Researcher: The binder covers a largely helical surface of a yeast type II HSP40 co-chaperone, where aromatic and aliphatic side chains lie among charged ones, next to a loop.

The target sequence is: SVKETKLYDLLGVSPSANEQELKKGYRKAALKYHPDKPTGDTEKFKEISEAFEILNDPQKREIYDQYGLEAARSGGPSFGP

The starting minibinder, 68 residues long, is: SRAILRRARRELRRAARRGDEEAIERVADRYFDEIASLPAEAYPALVEIVVFADALRRRLRRRRRRRR

A model of the two together, with the target as the first chain:
């Protein structure tokens, strides 16, 4: 079980997604929200890219799963400043 | 990863010149997977691959629907 599912939801994948599923989810989401598309959204596009950077890195993903987005952004369970 | 991106763009353009939309997707998937297996600092190239391949596919589809 994971603390939150936001990043998985952004990529349209299950929290149990394997590496290949994550890559395919990112590709589809990036194309959907790319600014040149009718459904494009620059802010959503940035969020999706960050989601992949965190989830495709096993260490960051483990941190995200256990402690959430802010912990994964800072590189660990540390809450320093 | 500059070298990988250069190769990817070359192969994608070659597929587009042939009018082979499926080849564009296959090449894009292959290079995407290659870059995604690298350290995260290579990840900006993932976006470039996805966007470049999409632009080529869109241009090809427009040409196929145009009347002359």
């Amino acid at each position: 079980s994971v603390k939150e599912t936001k990043l998985y939801d952004l990529l349209g994948v299950s929290p149990s997604a394997n590496e290949q599923e994550l890559k395919k989810g990112y590709r589809k989401a990036a194309l959907k929200y790319h600014p040149d598309k009718p459904t494009g959204d620059t802010e959503k596009f940035k969020e999706i890219s960050e989601a992949f950077e965190i989830l495709n890195d096993p260490q960051k993903r483990e941190i995200y799963d256990q402690y959430g987005l802010e912990a994964a952004r800072s590189g660990g369970p540390s809450f320093g400043p | 990863s500059r070298a990988i991106l250069r190769r990817a763009r070359r192969e994608l353009r070659r597929a587009a010149r042939r009018g082979d939309e499926e080849a564009i997707e296959r090449v894009a998937d292959r290079y995407f997977d290659e870059i995604a297996s690298l350290p995260a600092e290579a990840y900006p190239a993932l976006v470039e691959i996805v966007v470049f391949a999409d632009a080529l596919r869109r241009r090809l589809r427009r040409r196929r629907r145009r009347r002359r």

Modeller: All the complexes here are modelled, so structures and binding outcomes alike are predictions, not measurements. Each trial makes substitutions in the binder and is compared with the baseline, the best design so far.

Researcher: In helix 3, L46 rests against target F52. Does L46→K strengthen or weaken the complex?

Modeller: It weakens it in the prediction, and the binder has no reliable placement. Burying a charge beside an aromatic ring is probably costly. The baseline stays.

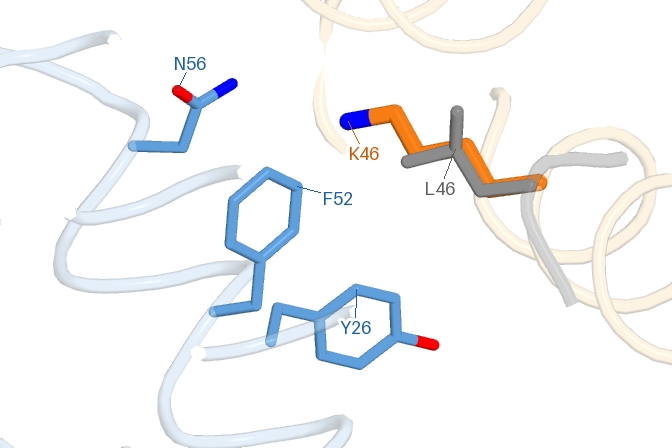
L46→K laid onto the earlier pose near target Y26, F52 and N56, with the old side chain gray, the new orange and target residues blue. In every panel, a dashed line is a polar contact in that particular model; some don't hold up in repeat predictions, and the text doesn't count them.

Researcher: Also in helix 3, Y43 touches target F52, E53 and N56, hydrogen-bonding to the last, while R58 grazes target D36. True or false: Y43→F + R58→Y strengthens binding.

Modeller: False; predicted binding is essentially unchanged, and neither is kept. F43 still meets target F52 and E53, while Y58 finds no lasting partner. The ring at 43 may matter more than its hydroxyl.

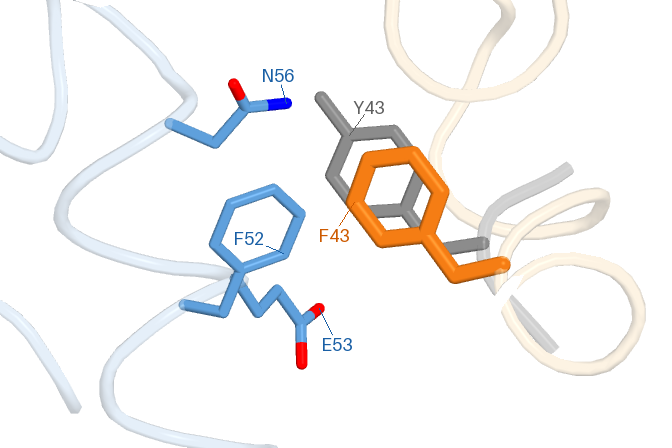
Y43→F beside target F52, E53 and N56.

Researcher: L46 touches target F52, and R57, further along helix 3, sits near the similarly charged target R27. True or false: with L46→A + R57→K, the binder no longer binds as well as the baseline.

Modeller: False; it is predicted to bind better and becomes the baseline. Neither new residue holds a contact, but binder V47 gains target A30, V51 gains target L31, and E48 hydrogen-bonds to target H34. A small, uncharged residue at 46 may let the helix settle differently, though the substitutions' effects cannot be separated.

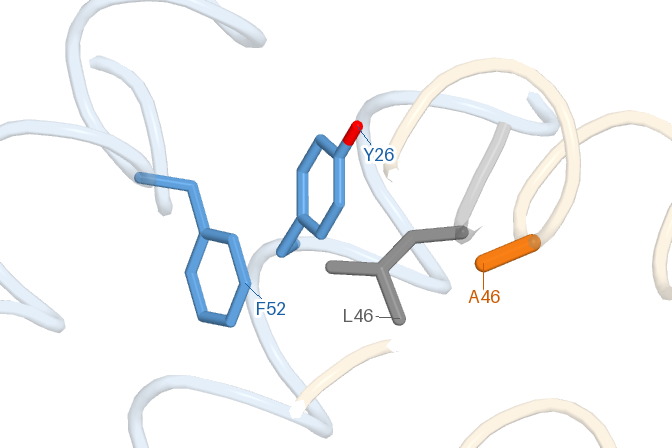
L46→A beside target Y26 and F52.

Researcher: A36 in helix 2 brushes target K23 and N56. In helix 3, A40 meets target E53, while A55 and R63 have no regular partners. Does A36→L + A40→P + A55→S + R63→E strengthen or weaken the complex?

Modeller: It greatly strengthens the modelled complex, and all four carry forward. L36 nestles against target K23, Y26 and F52, and P40 keeps the contact with target E53. S55 and E63 stay unengaged, and binder V51 loses target L31. Leucine plausibly fills hydrophobic space that alanine leaves empty, but this trial does not isolate it.

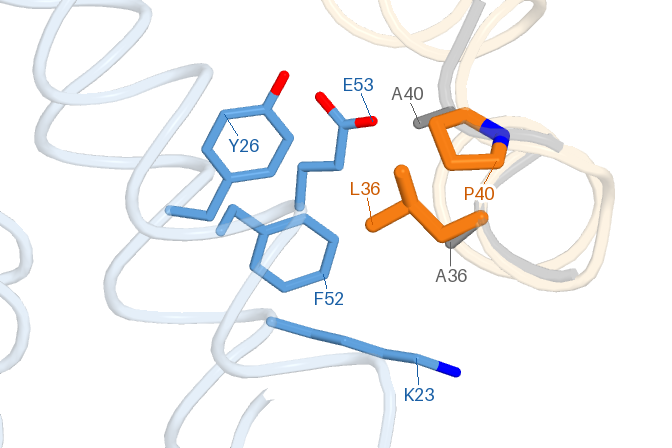
A36→L + A40→P with target K23, Y26, F52 and E53.

Researcher: F32 in helix 2 lies against target Y26 and R27. P40 meets target E53, V50 target R27 and L31, and V51 target H34. True or false: F32→Y + P40→K + V50→E + V51→N strengthens binding.

Modeller: False; predicted binding gets far weaker, with no dependable arrangement, so the set is dropped. Making several nonpolar contact residues polar probably penalizes their burial, though no single culprit emerges.

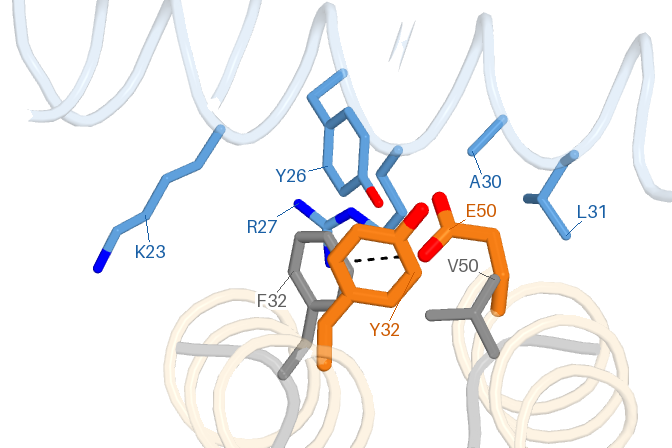
F32→Y + V50→E with target K23, Y26, R27, A30 and L31.

Researcher: V51 in helix 3 leans on H34 in the target's loop. True or false: with V51→G alone, the binder no longer matches the baseline.

Modeller: True, it is predicted to bind far less well, so valine stays. Glycine loses the contact, likely leaving a gap and perhaps loosening the helix.

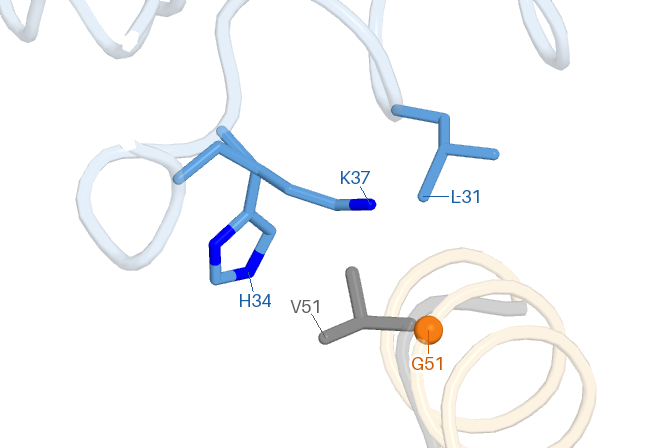
V51→G near target L31, H34 and K37.

Researcher: R58 lies near target K37, positive beside positive. Does R58→F strengthen or weaken the complex?

Modeller: It does neither in the prediction, and the baseline stands. F58 has no stable contact, while binder Y43 gains one with target E53. The repulsion removed is apparently minor.

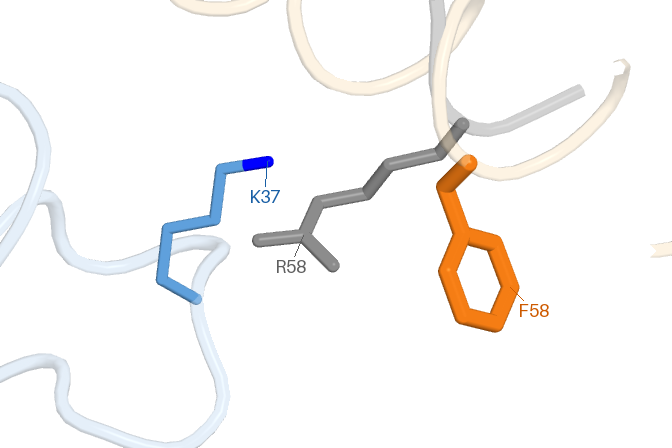
R58→F near target K37.

Researcher: D29 in helix 2 forms a salt bridge with target R27. True or false: D29→S strengthens binding.

Modeller: True, predicted binding improves, and S29 joins the baseline. It hydrogen-bonds to target R27. Binder V51 regains target L31, although K57 now approaches the positive charge of target R27. Serine may satisfy the arginine while shedding water more cheaply than aspartate does.

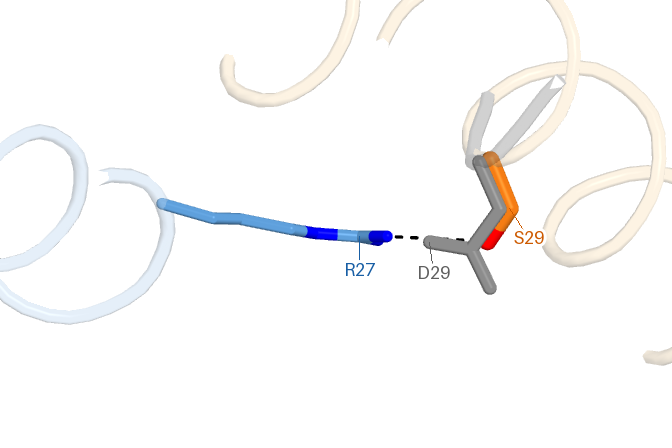
D29→S beside target R27.

Researcher: R66, near the end of helix 3, has no consistent target contact. True or false: with R66→A, the binder no longer binds as well.

Modeller: False; it is expected to bind just as well. Alanine makes no contact either, which likely explains the tie. The baseline keeps R66.

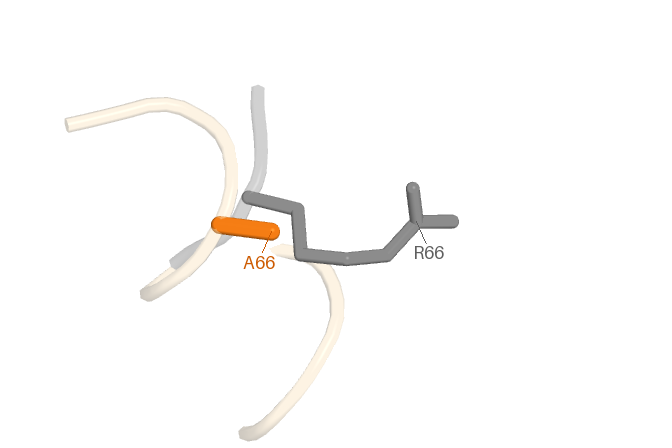
R66→A, with no target residue close enough to draw.

Researcher: F32 sits against target Y26 and R27, and E48 in helix 3 hydrogen-bonds to target H34. Does F32→I + E48→L strengthen or weaken the complex?

Modeller: It sharply weakens the predicted complex, leaving the binder's position uncertain, and both are discarded. Branched isoleucine may be a poor replacement for a flat ring, and leucine's side chain cannot make the hydrogen bond. Either loss could be responsible.

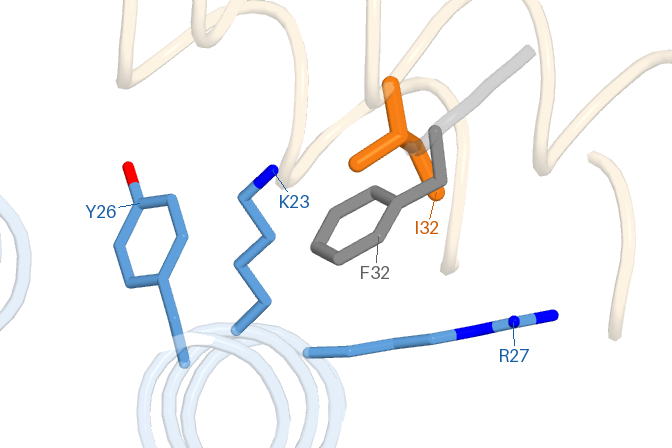
F32→I beside target K23, Y26 and R27.

Researcher: D33 in helix 2 has no lasting hold on the target. True or false: D33→E strengthens binding.

Modeller: False; computed binding is about the same, so D33 remains. The longer glutamate does form a salt bridge with target K23, but competition from water and lost side-chain freedom may cancel the benefit.

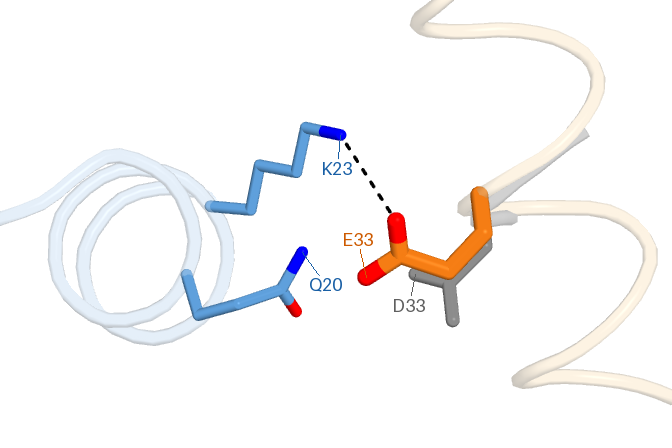
D33→E near target Q20 and K23.

Researcher: Binder I24, in helix 2, also lacks a target partner. True or false: with I24→A, the binder falls behind the baseline.

Modeller: False; it binds just as well in the prediction, though it is not adopted. A24 is equally unengaged, suggesting that the interface needs no bulk here.

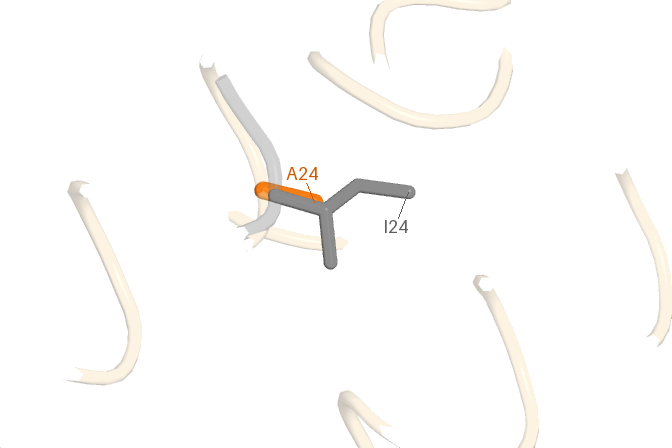
I24→A, with no target residue near enough to show.

Researcher: Binder V27, on the same helix, makes no persistent contact with the target. Does V27→I strengthen or weaken the complex?

Modeller: Neither, as modelled, and valine stays. Isoleucine gains no contact, so its extra carbon presumably adds nothing to the interface.

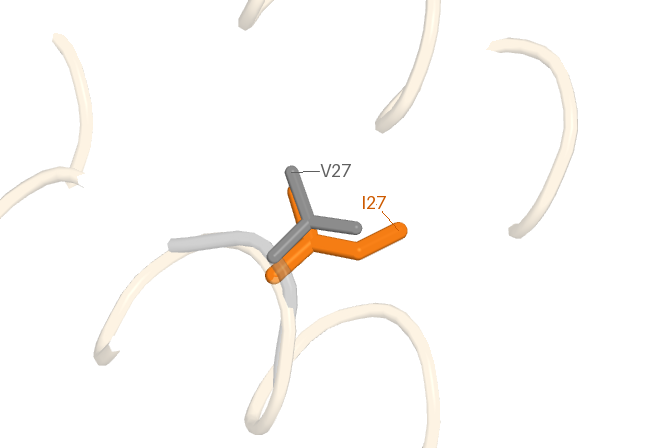
V27→I, with no target residue within drawing range.

Researcher: L36 fits against target K23, Y26 and F52, and R58 is near target K37. True or false: L36→M + R58→P strengthens binding.

Modeller: False; predicted binding gets much weaker, and the pair is dropped. M36 keeps the same partners and P58 has none. Binder E48 comes near the likewise negative target D36, while K57 leaves target R27. Since other replacements at 58 are tolerated, proline distorting helix 3 is a reasonable suspicion, but methionine may contribute.

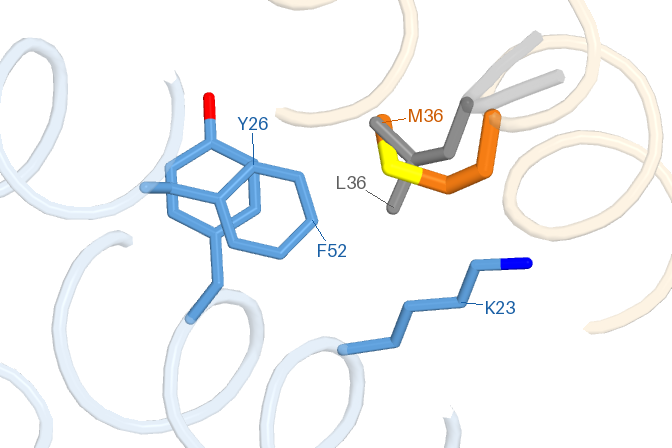
L36→M against target K23, Y26 and F52.

Researcher: Y43 touches target F52 and E53 and hydrogen-bonds to N56, while E48 bonds to target H34. D54 meets target L31 and forms a salt bridge with target K37, which R58 also approaches. True or false: with Y43→L + E48→L + D54→S + R58→T, the binder no longer binds as well.

Modeller: True, it is predicted to bind far less well and cannot be placed with confidence. The baseline holds. Removing a ring, hydrogen bonds and a salt bridge together probably strips too much from helix 3, though each one's share is unknown.

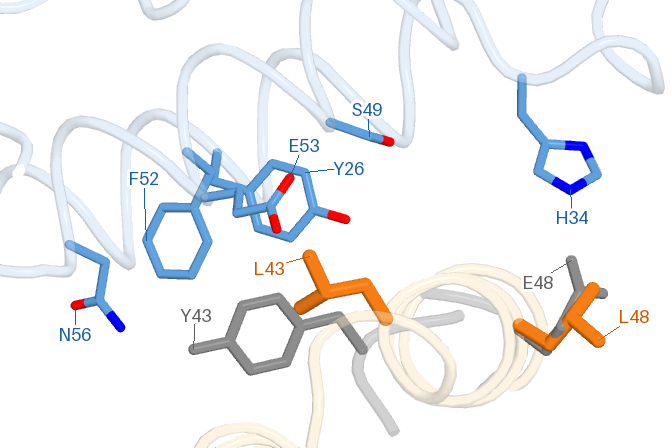
Y43→L + E48→L with target Y26, H34, S49, F52, E53 and N56.

Researcher: S29 hydrogen-bonds to target R27. Does S29→W strengthen or weaken the complex?

Modeller: It weakens the modelled complex, so serine stays. W29 spreads over target K23, K24 and R27, and binder D33 gains a salt bridge with target K23. However, the hydrogen bond goes, and binder V51 loses target L31. The bulky ring may buy local contact at the expense of the overall fit.

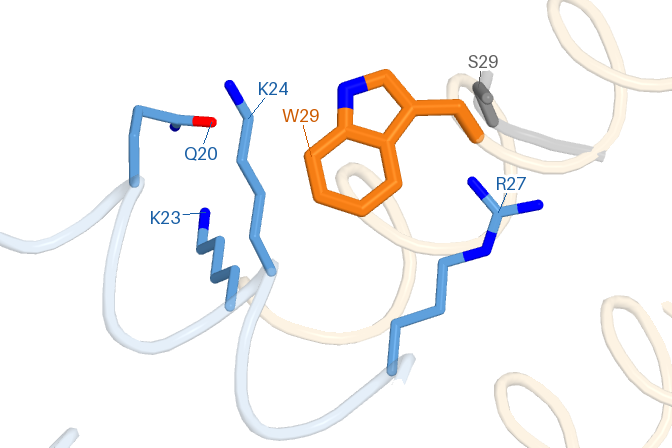
S29→W near target Q20, K23, K24 and R27.

Researcher: Which design is best overall?

Modeller: The one carrying D29→S + A36→L + A40→P + L46→A + A55→S + R57→K + R63→E. It is predicted to bind far better than the start, with a confidently modelled interface.

Its sequence is: SRAILRRARRELRRAARRGDEEAIERVASRYFDEILSLPPEAYPAAVEIVVFADSLKRRLRRERRRRR

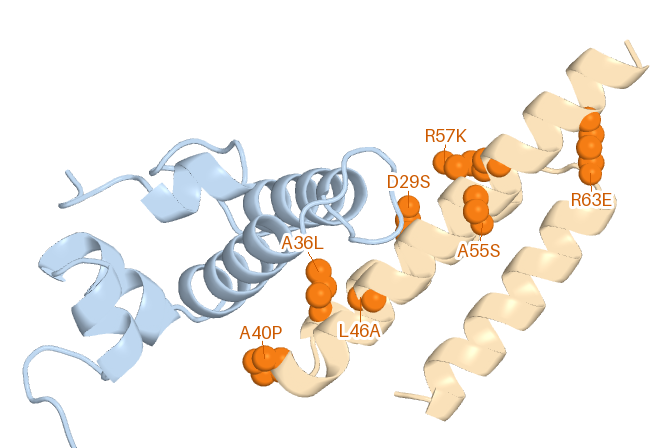
The whole final complex, with the target pale blue, the binder pale orange and side chains that differ from the start as orange spheres.

Researcher: What does this target want from a binder?

Modeller: The predictions favor a hydrophobic face spanning helices 2 and 3. Binder F32 and L36 cover the region around target Y26, with L36 and an aromatic ring at 43 meeting target F52. The valines at 47, 50 and 51 extend that face across target F45, A30, R27, L31 and H34, and the evidence for a nonpolar side chain is most direct at 51. L36, P40 and the small A46 are favored, but only as parts of combined substitutions.

Around that face, the favored design pairs binder E25 and S29 with target R27, E48 with target H34, and D54 with target K37. At 29, small, neutral serine fares better than aspartate or tryptophan.

The predictions argue against lysine at 46 and glycine at 51. From combined changes, they also caution against making the hydrophobic face polar, removing its rings along with nearby hydrogen bonds, or putting proline at 58. The substitutions tried at binder positions 24, 27, 33 and 66 offer no predicted gain, even when one adds a salt bridge.